The target is the damage-inducible protein DinB from Gemmatimonadota.

Target sequence: MLPHLVRLFAHIRWADGILSDALARTPTPPAECIREYAHILGADETWLSRLTQRPPRVPVWPALALPELTSLAADVHAGFDRYLADIDERSLASDVAYVNSAGQSFRTPAGEILLHITLHAQYHRGKINLLLRQAGLQPAPTDYIAFVRGVEAAVTPPSGAR

Starting nanobody binder, numbered sequentially like the target: QVQLQESGGGLVQAGGSLRLSCAASGSTFSIFVVGWYRQAPGKEREQVAGIAFYGKTGYADSVKGRFTISRDNDTVYLQMNSLKPEDTAVYYCAAPTFGSFRRGEGPKYWGQGTQVTVSS

Here is the predicted structure of the unmutated complex.
């Protein structure tokens, strides 16, 4: 399980970069796109804070501009990389205790939390791409298989080159 | 910034073996892929092997079955067996940044290179 999660979190870094670059190139990105991207990162920070037993640095729906979101993305990505480097397959089965925004207590295996982080982010990236299209802007696709194909191309030397 | 340093080059007879190492230092969390490249005198630099952070590998046809790329933490290795005079080149390890990778651009971090000379 752990090697697959490591690949999914590498996809997160790639996919967030794809969307951040697209939003930065747009002179007036739709406010709804910025809110959705902020939510991806606010949720990332919230879950990382639960996994590492510290207070979150931002709310789940932070009101941040794109430069601050770029900094937050770098912080949460590095935090996930450190967390994943420090755990093993046994750690994935261990429960993480947390309290949600409604005050309800939960205990959830770390592996399920990590999987949720990847799925939740991709769900909201789908929303961002729909909002870009509705605004007449070019979507920035973040499909996992496109990431995999890019890695395969990068490790495979070109055959029969000029 | 990421710093890459090759080692393990040298002079070897045809049919012999060498193992190259690529040590990474600095902010290595951003490395998705490491490639081994070579440049023979009078030729363009070419990729001979690549390895993804999760272990997927790729090889040029000219080295398949003879070269093996592997990774251990921040070190990438190139095991070169059954060496031929045609393998004589300067060997470089290289890696893209996250940005250059997602834009489909080539490597941005390059080592200084290590000479491999295969005599007959």

All structures and outcomes here are computed predictions, and real binding may differ.

Problem: Binder residue F101, in CDR3, rests against the target's W14, F147, G150, V151 and A154. How would F101M change engagement with the target?

Solution: It is predicted to weaken engagement. M101 keeps only V151 and A154, and the binder's F53 loses target A10. A slim, flexible methionine probably cannot cover this hydrophobic patch as phenylalanine does. The starting design remains the incumbent.

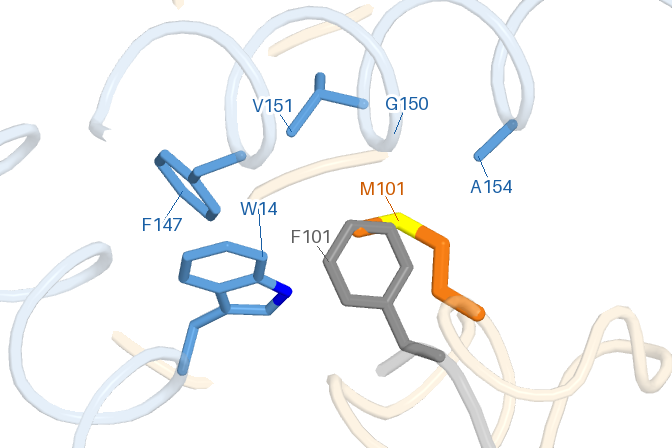
F101M beside target W14, F147, G150, V151 and A154, with the old side chain gray, the new one orange and target residues blue. The close-ups each come from a single predicted structure, whose polar contacts are dashed; the text counts only contacts that most of the models share.

Problem: In the binder, F29 of CDR1 lies against target D81, while G99 of CDR3 has no steady contact. After F29S and G99E, how well does it bind?

Solution: Probably better than before, and this design becomes the incumbent. S29 hydrogen-bonds to D81, E99 makes no steady contact, and the binder's R103 gains a salt bridge with target D21. A hydroxyl plausibly suits a carboxylate better than a phenyl ring does, but neither mutation can be credited alone.

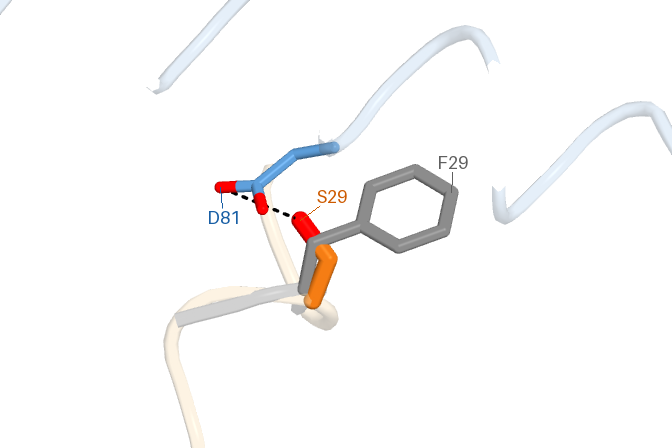
F29S near target D81, with the old binder laid onto the new pose.

Problem: The binder's S30, in CDR1, only grazes target R13. How does the S30Y variant stack up against the incumbent?

Solution: Behind it, by prediction, so S30 stays. Y30 packs against R13 and hydrogen-bonds to target H77, and binder residues 29 and 32 trade contacts. However, the backbone hydrogen bond between binder G50 and target V155 disappears. The bulky ring may shift the binder, costing more than it gains.

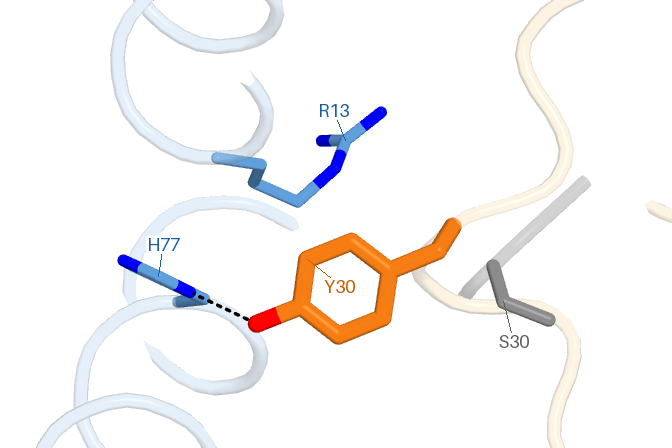
S30Y near target R13 and H77, with the old binder laid onto the new pose.

Problem: The binder's F53, in CDR2, covers target V6, R7 and A10. What would F53E do to engagement?

Solution: Predicted engagement is essentially unchanged, and the incumbent stands. E53 keeps A10 and forms a salt bridge with target R13, while contacts in CDR1 rearrange. The charge pair may offset the lost packing, or the ring may contribute little.

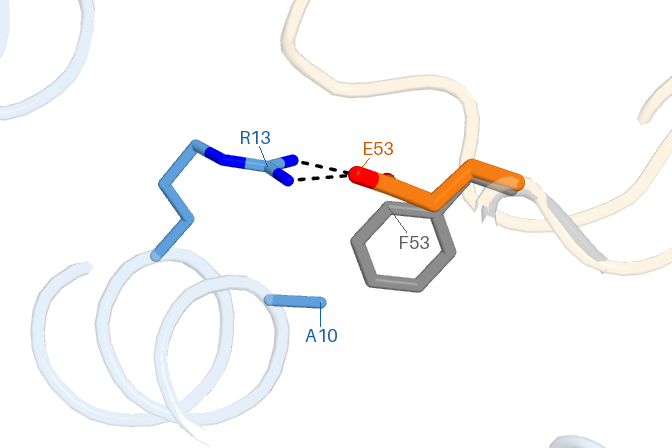
F53E near target A10 and R13, with the old binder laid onto the new pose.

Problem: The binder's F98, in CDR3, sits against target A10, R13 and W14. After F98W, how well does it bind?

Solution: Probably better, and W98 is carried forward. It keeps those partners and also reaches target F147, although binder S29 and F32 lose their packing on target D81 and V151, respectively. The larger indole seems to fill the space between two helices more completely.

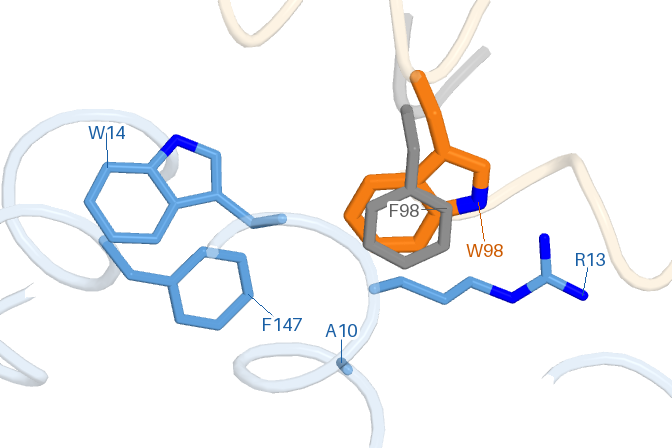
F98W among target A10, R13, W14 and F147.

Problem: In the binder's CDR2, G58 brushes target V155, T156 and P157, and Y59 brushes V155 and P157. Where does a design with G58I and Y59R stand against the incumbent?

Solution: Far behind in predicted binding, so both mutations are dropped. The model finds no convincing placement for the binder, leaving no new contacts to read. A branched side chain replacing glycine could crowd this stretch of the target, but the mutations are not separated.

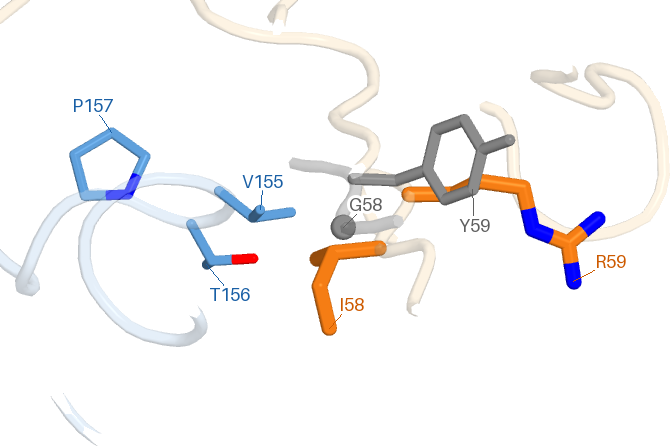
G58I and Y59R beside target V155, T156 and P157.

Problem: The binder's S29 now only skims target D81. How would S29D change engagement?

Solution: It is expected to leave engagement about the same, and S29 stays. D29 lightly touches target R13 and D81. It may be too loosely placed for attraction to the arginine or repulsion from the aspartate to matter.

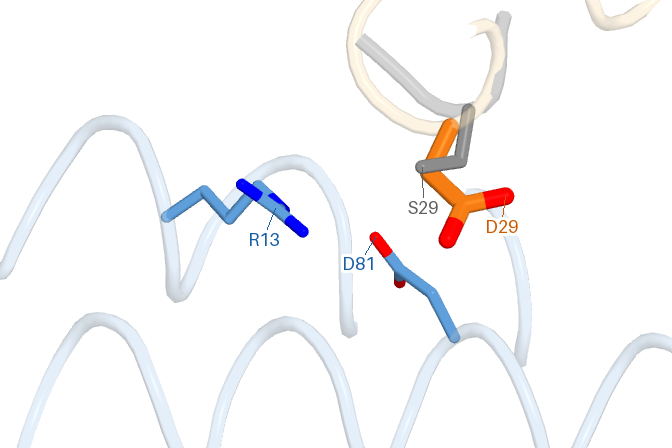
S29D near target R13 and D81.

Problem: The binder's Y54, in CDR2, leans on target R7 and V151, and its F101 covers the patch from W14 to A154. After Y54R and F101Y, how well does it bind?

Solution: Probably far less well, and the incumbent is kept. No reliable bound arrangement emerges. R54 would bring positive charge near target R7, and Y101 would push a hydroxyl into a nonpolar patch. Either or both could be responsible.

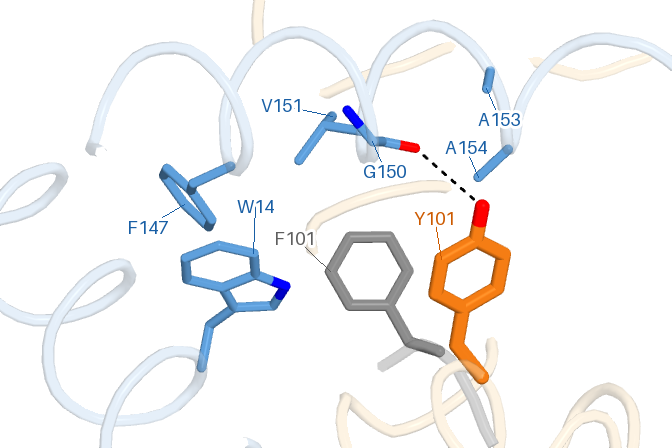
F101Y beside target W14, F147, G150, V151, A153 and A154.

Problem: The binder's F32, in CDR1, has no steady contact at this point, while its F53 lies on target V6, R7 and A10. How does a design with F32L and F53S compare with the incumbent?

Solution: It is predicted to be ahead and takes over. L32 packs against target F147, while S53 has no lasting contact. Binder Y54 gains F147, R102 gains W14, and the S29 backbone hydrogen-bonds to R13. In exchange, binder W98 loses F147, R102 loses its hydrogen bond to the G17 backbone, and R103 loses D21. Removing two rings may let the loops settle differently, though each mutation's share is unknown.

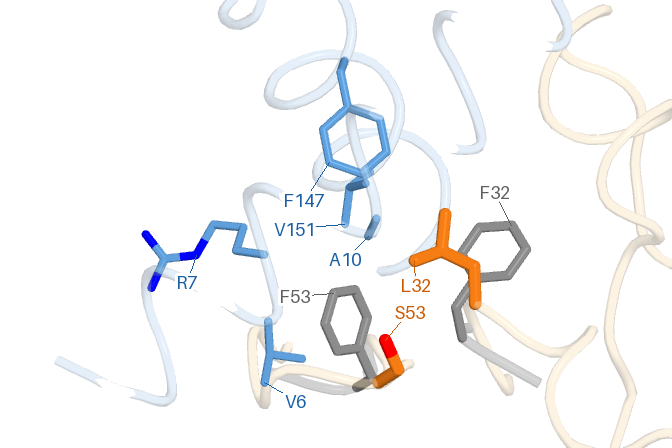
F53S and F32L near target V6, R7, A10, F147 and V151.

Problem: The binder's S29 bonds through its backbone to target R13, and its W98 rests on A10, R13 and W14. How would S29Y with W98P change engagement?

Solution: Together they are predicted to weaken it greatly, and neither is kept. Y29 retains the R13 bond and reaches target A74. P98 meets G17 and I18, with a backbone hydrogen bond to W14. Binder L32 moves from F147 to R13 and W14, and the bond between binder G50 and target V155 is lost. Losing the indole is a plausible cause of this rearrangement, but Y29 may contribute.

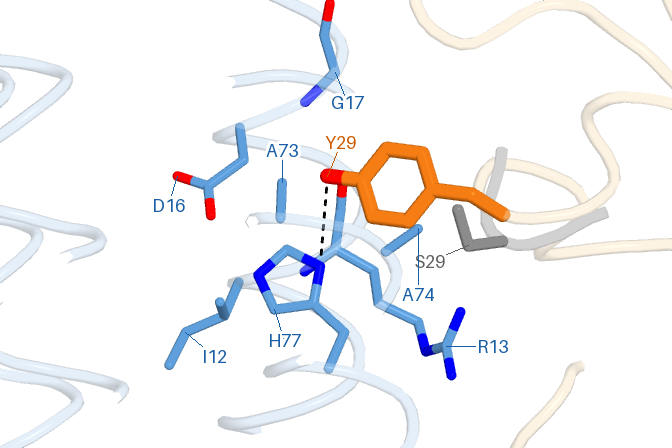
S29Y near target I12, R13, D16, G17, A73, A74 and H77, with the old binder laid onto the new pose.

Problem: The binder's E105, in CDR3, makes no steady contact with the target. After E105R, how well does it bind?

Solution: Probably about as well as before, so E105 stays. R105 also finds no partner, which likely explains why reversing the charge matters so little.

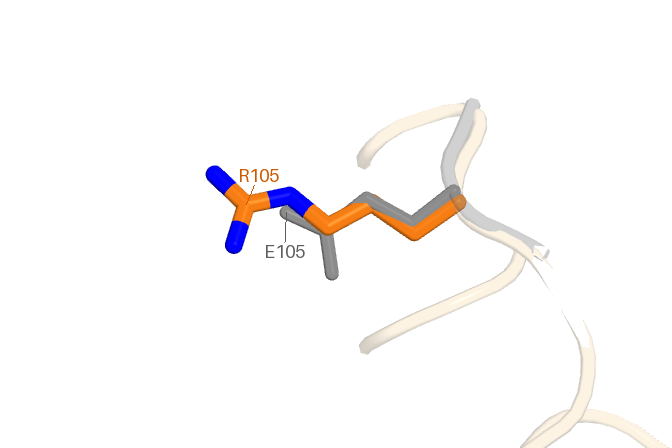
E105R, with no target residue close enough to draw.

Problem: The incumbent's W98 lies against target A10, R13 and W14. How does the W98F variant stack up?

Solution: Behind in the prediction, so tryptophan is retained. F98 touches the same residues, but binder S29 loses its bond to R13 and Y54 loses F147. As in the earlier comparison, the larger ring does better, perhaps because it also supports the neighboring loops.

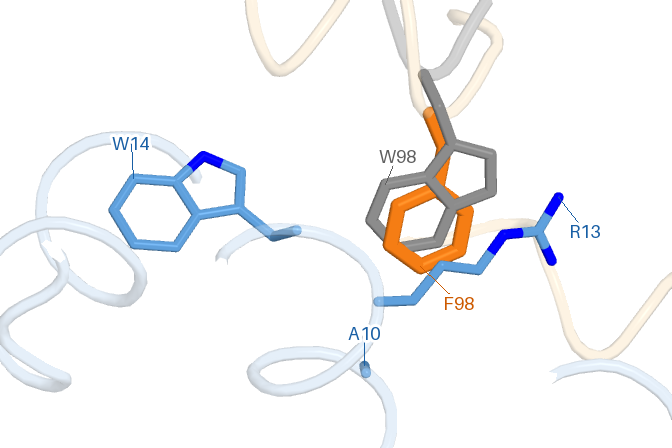
W98F against target A10, R13 and W14.

Problem: The binder's L32 packs against target F147. What would L32V do to engagement?

Solution: It is expected to weaken engagement, and L32 stays. V32 only brushes F147 and V151, and again binder S29 loses R13 and Y54 loses F147. Valine is probably too short to pack well here.

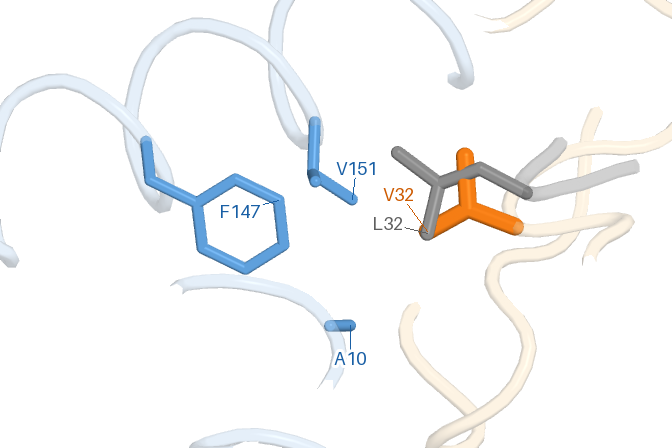
L32V near target A10, F147 and V151.

Problem: The binder's S30 sits at the fringe of target R13. After S30A, how well does it bind?

Solution: Probably about as well, and the incumbent is unchanged. A30 makes the same faint contact. The hydroxyl seems dispensable, and the earlier result with tyrosine suggests that staying small matters more.

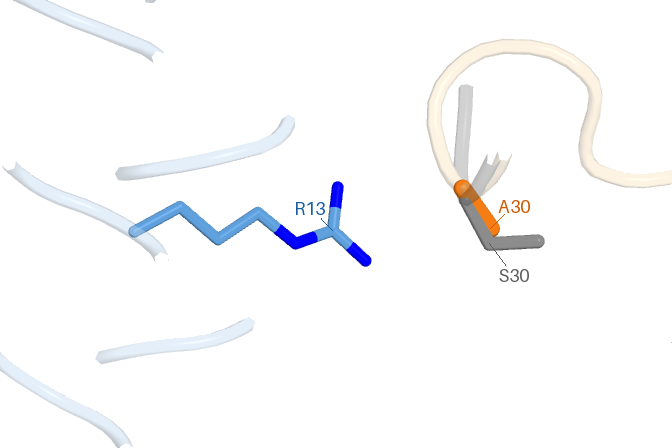
S30A beside target R13.

Problem: The binder's Y59 lightly touches target V155 and P157. How does Y59K compare with the incumbent?

Solution: Roughly level in predicted binding, and it is not adopted. K59 grazes the same residues. Tolerance of a positive charge here suggests, without proving, that G58I was the greater difficulty when paired with Y59R.

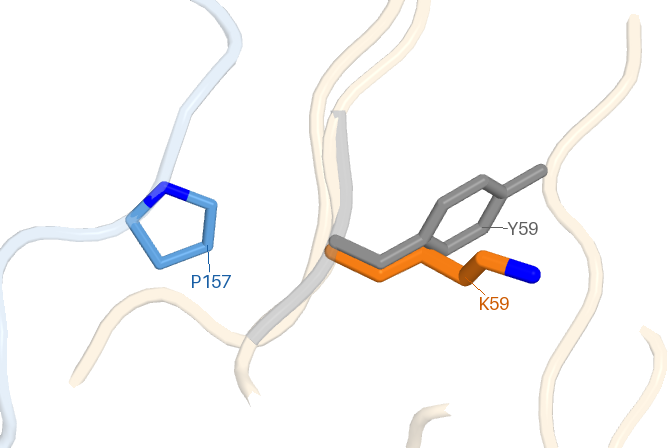
Y59K beside target P157.

Problem: How would Y59M, at that same binder position near target V155 and P157, change engagement?

Solution: Modelled engagement is about the same, so Y59 remains. M59 only skims P157. Aromatic, charged and nonpolar side chains perform alike, probably because so little of each meets the target.

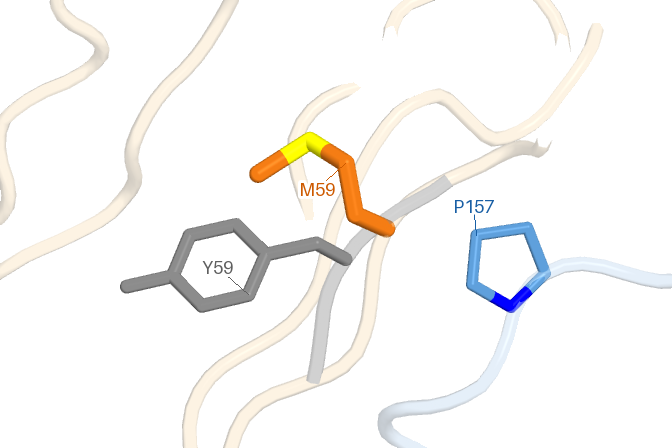
Y59M beside target P157.

Problem: The binder's P96, in CDR3, has no steady target contact. After P96L, how well does it bind?

Solution: Probably better, making this the incumbent. L96 just reaches target A154 and binder W98 regains F147, while L32 loses F147 and F101 loses A154. These exchanges do not clearly explain the gain, though removing proline's constraint may help the loop fit.

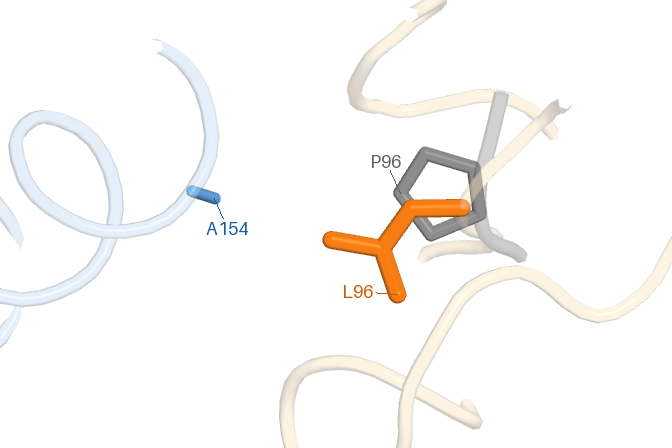
P96L near target A154.

The best design carries F29S, F32L, F53S, P96L, F98W and G99E. It has a confidently modelled interface and is predicted to bind far better than the start.

Final sequence: QVQLQESGGGLVQAGGSLRLSCAASGSTSSILVVGWYRQAPGKEREQVAGIASYGKTGYADSVKGRFTISRDNDTVYLQMNSLKPEDTAVYYCAALTWESFRRGEGPKYWGQGTQVTVSS

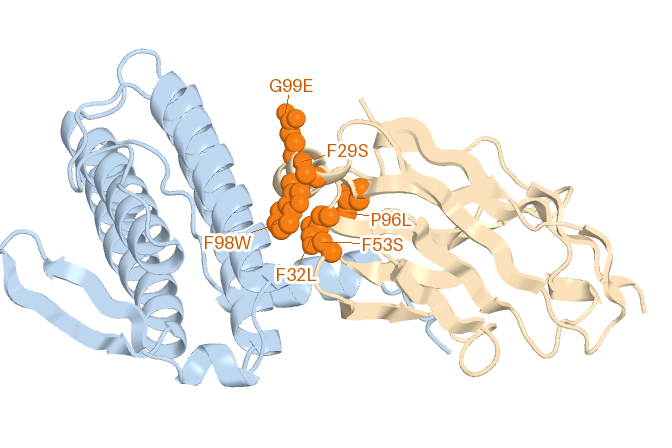
The final complex, with the target pale blue, the binder pale orange and side chains that differ from the start as orange spheres.

The predictions favor a binder that covers the target's helical patch around A10, R13, W14, F147 and V151 with large rings: tryptophan at 98 and phenylalanine at 101, joined by Y54. Beside this core, binder R102 and K56 form salt bridges with target D21 and E152. Binder V33, Q47 and A60 hold the target's A154 to P157 stretch, together with the backbone hydrogen bond from G50 to V155.

Around these contacts, the predictions favor leucine over valine at binder position 32, leucine over proline at 96, and small side chains at 29 and 30. Position 53 needs no ring, and 59 and 105 tolerate the single mutations tried. The changes to avoid are shrinking W98 or F101, adding bulk at 30, and the pairs G58I with Y59R, Y54R with F101Y, and S29Y with W98P.